The target is a DUF4219 domain-containing protein from Mesangiospermae.

Target sequence: MGSNGNAMGTAQPLIPIFKGEGYAFWSIRMKTLLRSQDLWDLVEQGYADPDDEGKLRENRKKDSKALVIIQQAVHDSVFSRIAAAATSKQAWLIFCKRSSKAIQGSSW

Starting binder sequence: NGPLTPEQFREGLEQIALYRRLLRNYRRAIANLAEELEDQIAAGDGAESLRQQALTAYLLQAAIQSYRDFKRRKRDFTAEVARRAAM

Modelled complex:
Amino acid sequence: MGSNGNAMGTAQPLIPIFKGEGYAFWSIRMKTLLRSQDLWDLVEQGYADPDDEGKLRENRKKDSKALVIIQQAVHDSVFSRIAAAATSKQAWLIFCKRSSKAIQGSSW
Amino acid sequence: NGPLTPEQFREGLEQIALYRRLLRNYRRAIANLAEELEDQIAAGDGAESLRQQALTAYLLQAAIQSYRDFKRRKRDFTAEVARRAAM
């Protein structure tokens, strides 16, 4: 007898996938994930080039992680729009611009 | 399937350039994630550190897989553009 395999509470995080619909729900889950990783401020605001090389390297590493998370969170059919983005902020803004009108139409 | 129009050829070159930029960005991300993972392993093995290591390792593996996939797609697309350009 096989177990149901159920969607039991897993130890690993699930990265939500945007397939072109449901931006509002997807964006909330993504922001929650990025905040849990201390990455959302960097995605929203970008980062400066400080004088300290250590701080710059840390920002670039954080940005690389955030960018990969965003890239893993989109279906192939949508991926081409962000493929050339060099920063997580650039990638995120592409989705905001394309989906903002759909969000504005919802009272909820 | 026929010969390329001038516009189709230009679009093909633009797509190849996009693949080149994408692959460069992935090489950079892979290097950064690999360094981050090494730093995390050196920093410790508490429960939160191990969760962070697991996420970083997952992302590194995903980036490597994506890099290899897009490298193959670029190779195949470039060959098709060359084939149709020679028609």
């Amino acid at each position: 007898m096989g177990s149901n395999g159920n969607a039991m509470g897993t130890a690993q995080p699930l990265i939500p996938i945007f397939k072109g619909e449901g931006y509002a729900f997807w964006s909330i889950r993504m922001k929650t994930l990025l905040r849990s990783q201390d990455l959302w401020d960097l995605v929203e605001q970008g980062y400066a080039d400080p004088d300290d090389e250590g701080k710059l390297r840390e920002n670039r590493k954080k940005d690389s992680k955030a960018l990969v998370i965003i890239q893993q969170a989109v279906h192939d059919s949508v991926f081409s729009r962000i493929a050339a983005a060099a920063t997580s902020k650039q990638a995120w803004l592409i989705f905001c611009k394309r989906s903002s009108k759909a969000i504005q139409g919802s009272s909820w | 399937n026929g010969p390329l129009t001038p516009e189709q050829f230009r679009e093909g070159l633009e797509q190849i350039a996009l693949y080149r930029r994408l692959l460069r960005n992935y090489r950079r991300a892979i290097a950064n994630l690999a360094e981050e993972l090494e730093d995390q392993i050196a920093a410790g093995d508490g429960a939160e550190s191990l969760r962070q290591q697991a996420l970083t390792a997952y992302l590194l593996q995903a980036a490597i897989q994506s890099y290899r996939d897009f490298k193959r797609r670029k190779r195949d697309f470039t060959a098709e553009v060359a084939r149709r350009a020679a028609m």

All structures and outcomes here are computed predictions, with no experiment behind them.

The first variant makes the change A29L in helix 1 of the binder, where the alanine only grazes target S64 and V68. It ranks far better than the start and becomes the running best. The leucine packs against target S64, L67 and V68, and the pose shifts. Binder R28 gains a hydrogen bond to the backbone of target A86, while binder N32 and L33 settle against target S64 and V68, respectively. Binder L22 leaves target F79, and the starting salt bridges from binder E35 to target K61 and from binder E36 to target K65 are lost. The gain may owe as much to this rearrangement as to the leucine's own packing.

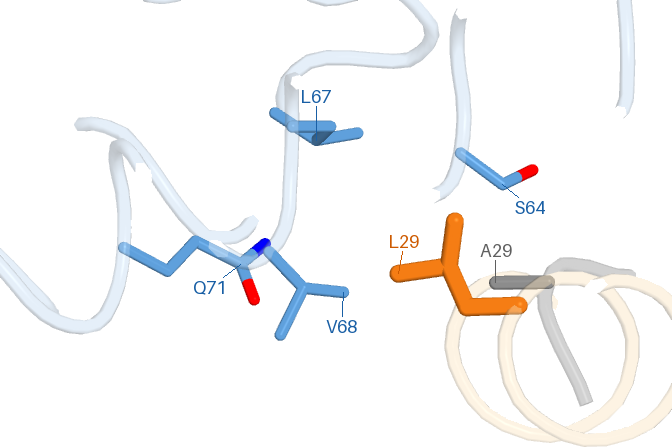
A29L beside target S64, L67, V68 and Q71, with the old side chain in gray, the new one in orange and target residues in blue. Here and below, any dashes link polar atoms that lie close in one sampled model; the discussion ignores those that don't recur across predictions.

E11Q removes the charge from a helix 1 glutamate that brushes target W108. The ranking hardly moves, and the change is not kept. The glutamine has no lasting contact with the target, which suggests that this position contributes little.

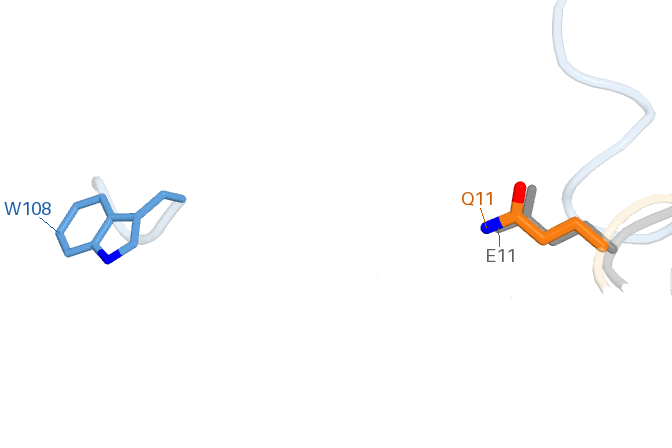
E11Q shown with target W108.

In helix 2, L59N replaces a leucine that rests against target K65, V68 and I69. Predicted affinity is far lower than for the running best, so the leucine stays. The variant cannot be placed reliably on the target, leaving its contacts unknown. A short, polar amide is probably a poor cover for the nonpolar valine and isoleucine.

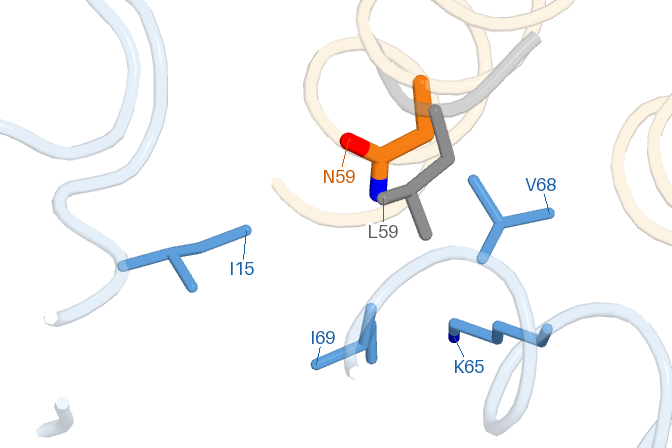
L59N overlaid on the earlier design's pose, with target I15, K65, V68 and I69.

A62K puts a long, positive side chain in place of a helix 2 alanine that touches target Q72. The change is predicted to be tolerated, without displacing the running best. The lysine meets the same glutamine, so its extra length and charge seem to find no further partner.

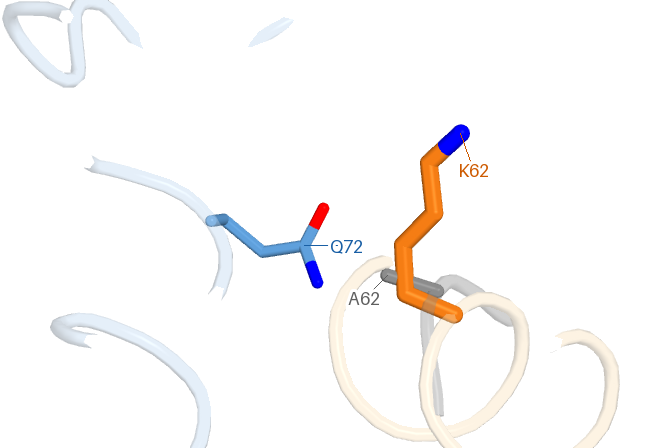
A62K next to target Q72.

E36K reverses the charge of a helix 1 glutamate that, in the running best, forms a salt bridge with target K61 but also lies near the negative target E58. This variant ranks far worse and is dropped. No dependable pose emerges for it. A likely cause is that the change trades attraction for repulsion beside target K61 and K65.

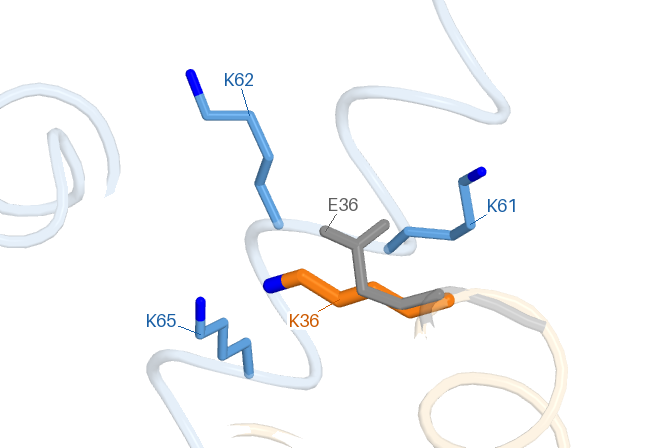
E36K overlaid on the earlier design's pose, with target K61, K62 and K65.

One position earlier in the binder, E35W replaces a glutamate that leans on target K61. It performs about as well as the running best in silico and is not carried forward. The tryptophan lies against target R57 and K61, and binder E36 also gains packing with that lysine. The added surface may simply offset the loss of a negative charge near these basic residues.

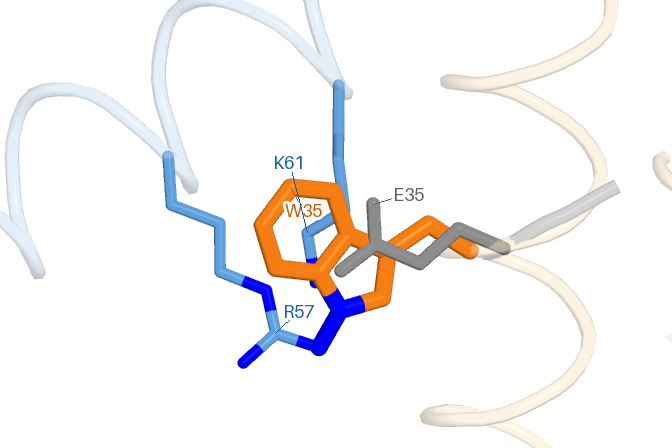
E35W with target R57 and K61.

E36L returns to the binder glutamate that pairs with target K61 and sits close to target E58, this time making it nonpolar. The variant outperforms the running best in silico and takes its place, carrying both A29L and E36L. The leucine packs against target K61 and K65. Lysines have long hydrocarbon stems, and covering them while removing the repulsion from target E58 plausibly outweighs the lost salt bridge. Unlike lysine at this position, leucine brings no positive charge to the patch.

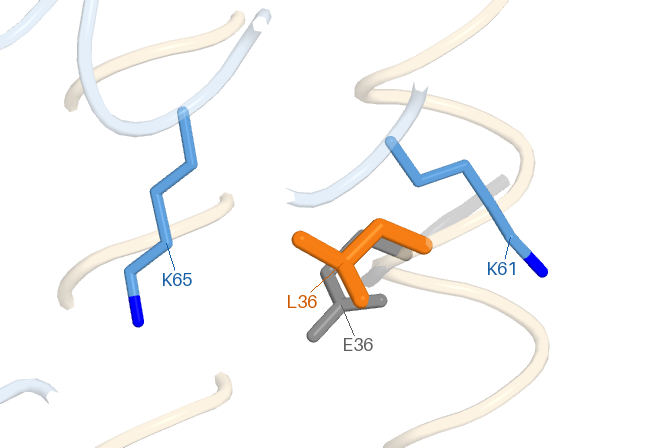
E36L with target K61 and K65.

R21T shortens a helix 1 arginine that has no persistent contact with the target. Predicted affinity is essentially unchanged, and the arginine is retained. The threonine also stays out of regular contact, consistent with a position that matters little in this pose.

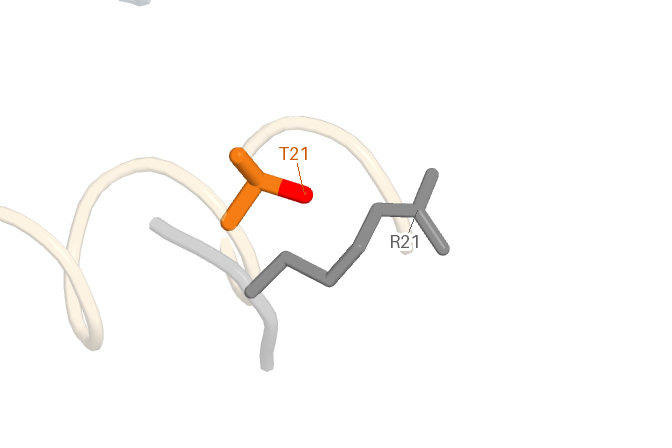
R21T, with no target residue near enough to be drawn.

L59Y places an aromatic ring where the binder's leucine covers target K65, V68 and I69. The result is level with the running best, which stands. The tyrosine contacts target P13, V68, I69 and Q72. Elsewhere, binder L22 reaches target F79, binder Y58 reaches target P13, and binder T56 hydrogen-bonds to target K65, while binder L55 loses that lysine. Taken with L59N, this suggests that the site needs a sizeable nonpolar surface but is flexible about its shape.

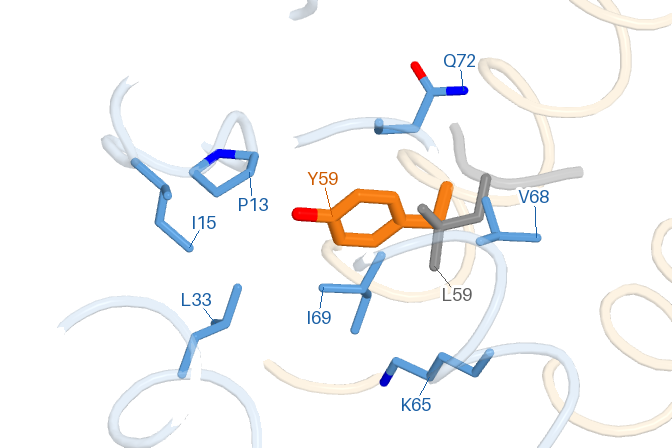
L59Y among target residues P13, I15, L33, K65, V68, I69 and Q72.

E35L replaces a binder glutamate that now forms salt bridges with target R57 and K61 and also packs against the latter. The variant ranks about the same and is set aside. The leucine makes only glancing contact with target K61. Exposed salt bridges compete with water and often give little net benefit, which may explain why losing these has no clear cost.

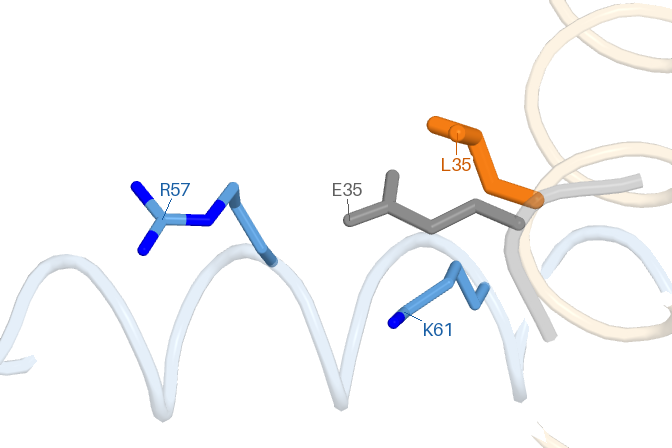
E35L beside target R57 and K61.

F70Y adds a hydroxyl to a helix 2 ring that lies against target F79. This is predicted to be tolerated but brings no advantage, so the phenylalanine remains. The tyrosine keeps the same partner, and the contact presumably depends on the ring that both residues share.

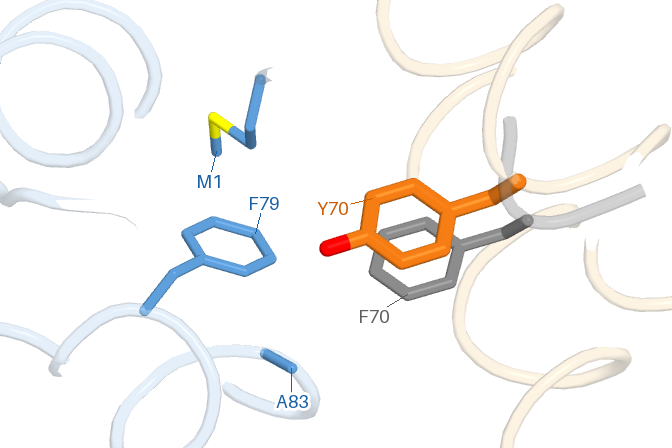
F70Y with target M1, F79 and A83.

L22Y enlarges a helix 1 leucine that sits on target A83 and A84. Predicted affinity stays close to that of the running best, and the change is not adopted. The tyrosine keeps both alanines, packs against target S80 and hydrogen-bonds to its backbone. Binder N25 gains a hydrogen bond to the backbone of target A83, and binder Y26 packs against that alanine. The contacts do not explain why these additions bring no gain.

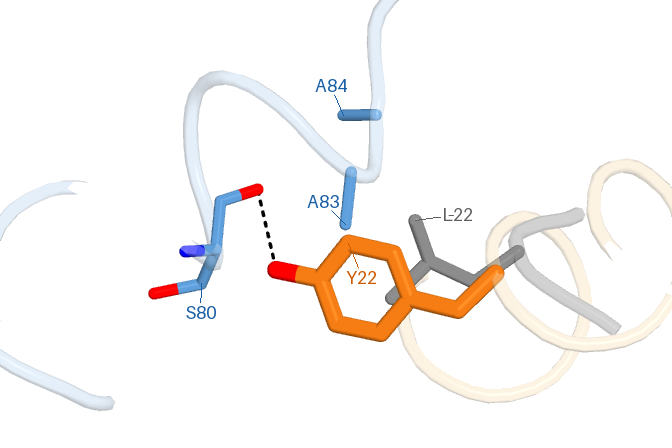
L22Y with target S80, A83 and A84.

L22I swaps the same binder leucine, on target A83 and A84, for its isomer. The two designs rank about equally, leaving the running best in place. The isoleucine touches both alanines, and binder N25 and Y26 gain the same contacts with target A83 as in L22Y. The exact branching of the side chain appears unimportant.

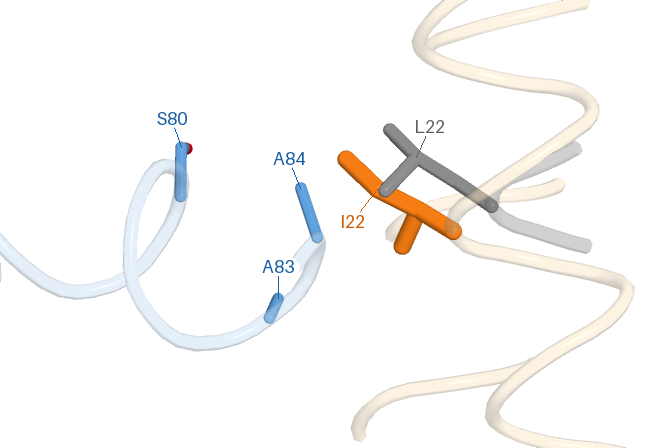
L22I with target S80, A83 and A84.

L22A trims that leucine over target A83 and A84 to a methyl group. The variant underperforms in silico and is not kept. Of the pair, the new alanine reaches only target A83. Binder N25 and Y26 again gain their contacts there, and binder F70 meets target S80, but these apparently do not compensate. Position 22 seems to need more bulk than alanine offers, which leucine, isoleucine and tyrosine all supply.

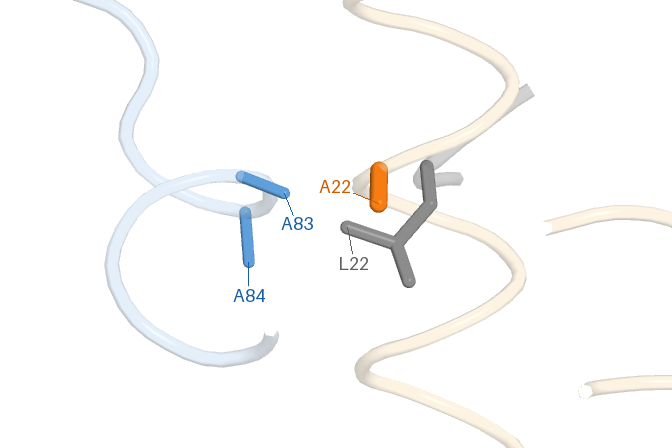
L22A with target A83 and A84.

In helix 2, D69Y replaces an aspartate that touches target M1. The effect on the ranking is negligible, and the aspartate stays. The tyrosine finds no stable partner, so the contact with the very end of the target chain is probably dispensable.

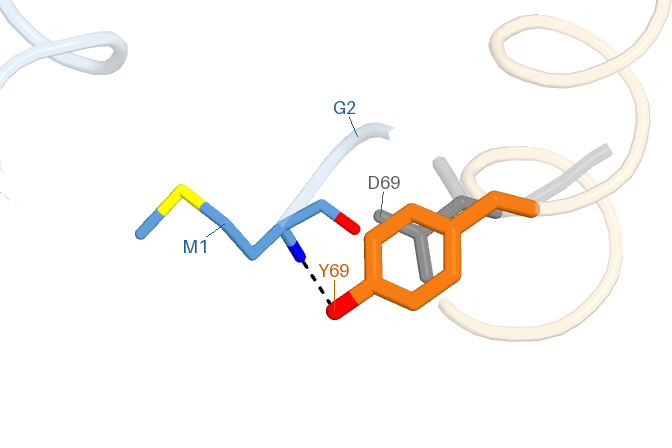
D69Y near target M1 and G2.

L55H introduces a polar ring in place of a helix 2 leucine packed against target P13, Q37 and K65. The change is predicted to be damaging and is left out. The histidine keeps target Q37 and K65, loses P13, and adds M8 and I69. Although it remains in the interface, it may suit these partly nonpolar surroundings less well, since burying its nitrogens costs hydrogen bonds to water.

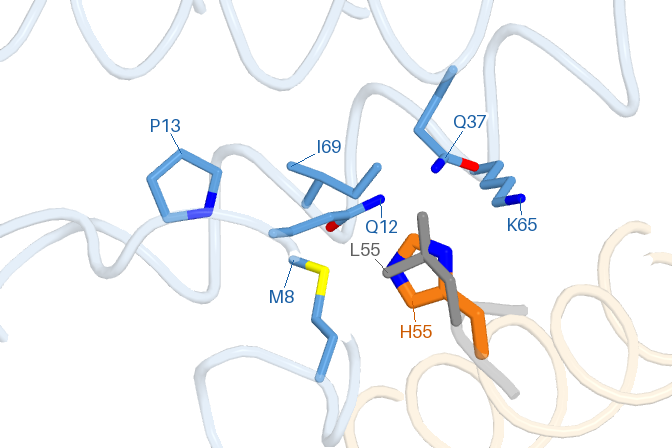
L55H among target M8, Q12, P13, Q37, K65 and I69.

Y26F removes the hydroxyl from a helix 1 tyrosine that both packs against target Q71 and hydrogen-bonds to it. The variant ranks alongside the running best without replacing it. The phenylalanine still lies against target Q71 and also reaches F79 and A83. Either the hydrogen bond is worth little or the wider packing makes up for it.

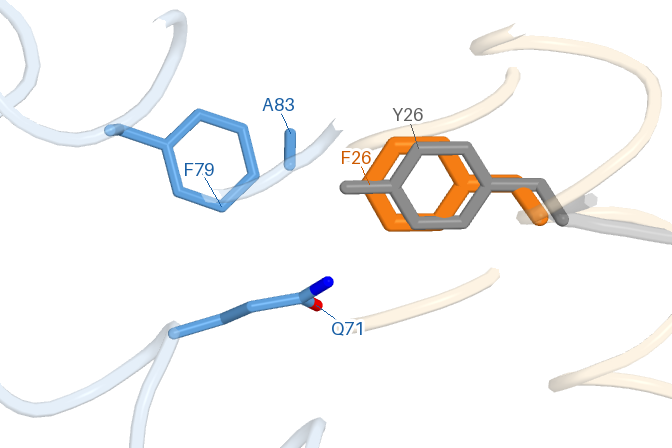
Y26F with target Q71, F79 and A83.

L33Y puts a larger, more rigid side chain where a helix 1 leucine nestles against target K65 and V68. Predicted affinity is much lower, and the leucine is retained. The modelled complex is too uncertain for new contacts to be read from it. One plausible explanation is that the ring does not fit the space and pushes the helix away from the target.

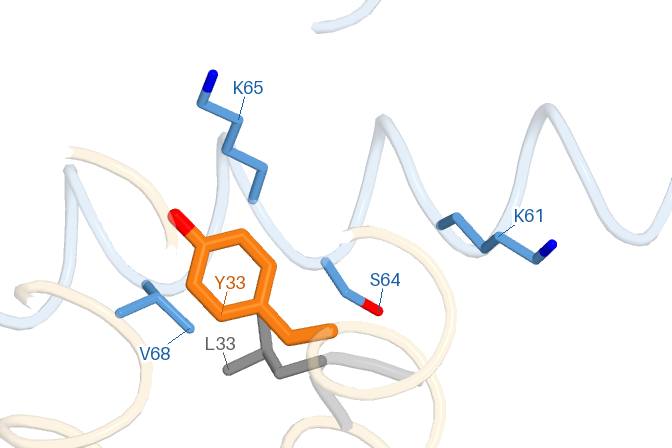
L33Y with target K61, S64, K65 and V68.

L29S places a small polar residue where the binder's leucine packs against target S64, L67 and V68. It ranks better and becomes the running best. The serine only skims those residues. Binder L18 gains packing with target A83 and A84, binder L22 regains target F79, and binder Y26 loses its hydrogen bond to target Q71. Bulk at position 29 is therefore not required, at least with E36L present, and this position may act through how the whole helix sits. The local contacts do not explain why leucine outranks alanine and serine then outranks leucine.

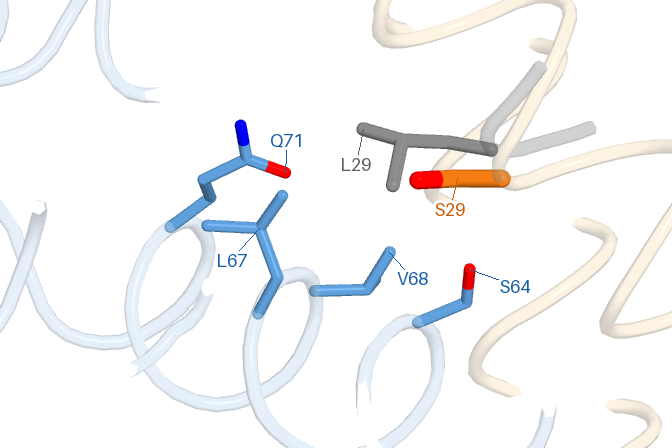
L29S with target S64, L67, V68 and Q71.

The best design overall differs from the start by A29S and E36L, ranks far better than it, and has a confidently predicted interface.

Final binder sequence: NGPLTPEQFREGLEQIALYRRLLRNYRRSIANLAELLEDQIAAGDGAESLRQQALTAYLLQAAIQSYRDFKRRKRDFTAEVARRAAM

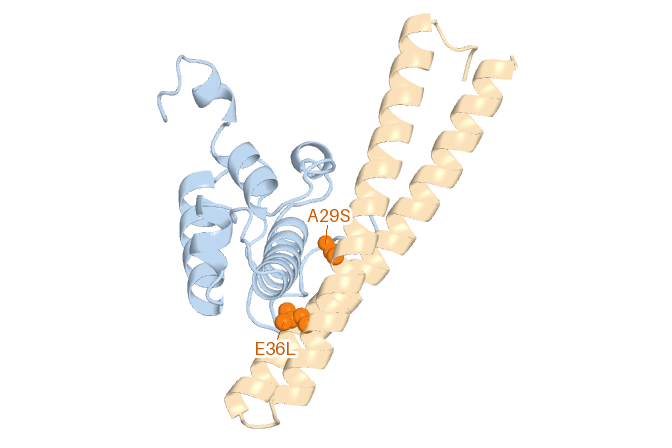
The whole final complex, with the target in pale blue, the binder in pale orange and the side chains changed by A29S and E36L as orange spheres.

The predictions favor a binder that lays nonpolar side chains over target K61, K65, V68 and I69. Leucine suits binder positions 33, 36, 55 and 59, and tyrosine is also accepted at 59. On the neighboring patch of target F79, A83 and A84, they favor a medium or large hydrophobic residue at binder position 22, and accept either phenylalanine or tyrosine at 26 and 70. At binder position 29, serine is preferred to leucine when 36 is leucine, though serine and alanine are never compared directly.

Polar contacts surround this core in the final model. Binder N25 hydrogen-bonds to the backbone of target A85, binder N32 to target S64, and binder Q52 to target Q37 and K65. Binder E35 and D39 pair with target K61, and binder R73 with target D76. Of these binder positions only 35 is varied, and it tolerates the changes tried, as do 11, 21, 62 and 69.

The predictions weigh most heavily against a positive charge at binder position 36, a bulky ring at 33 and a short polar side chain at 59. They also disfavor histidine at 55 and a residue as small as alanine at 22.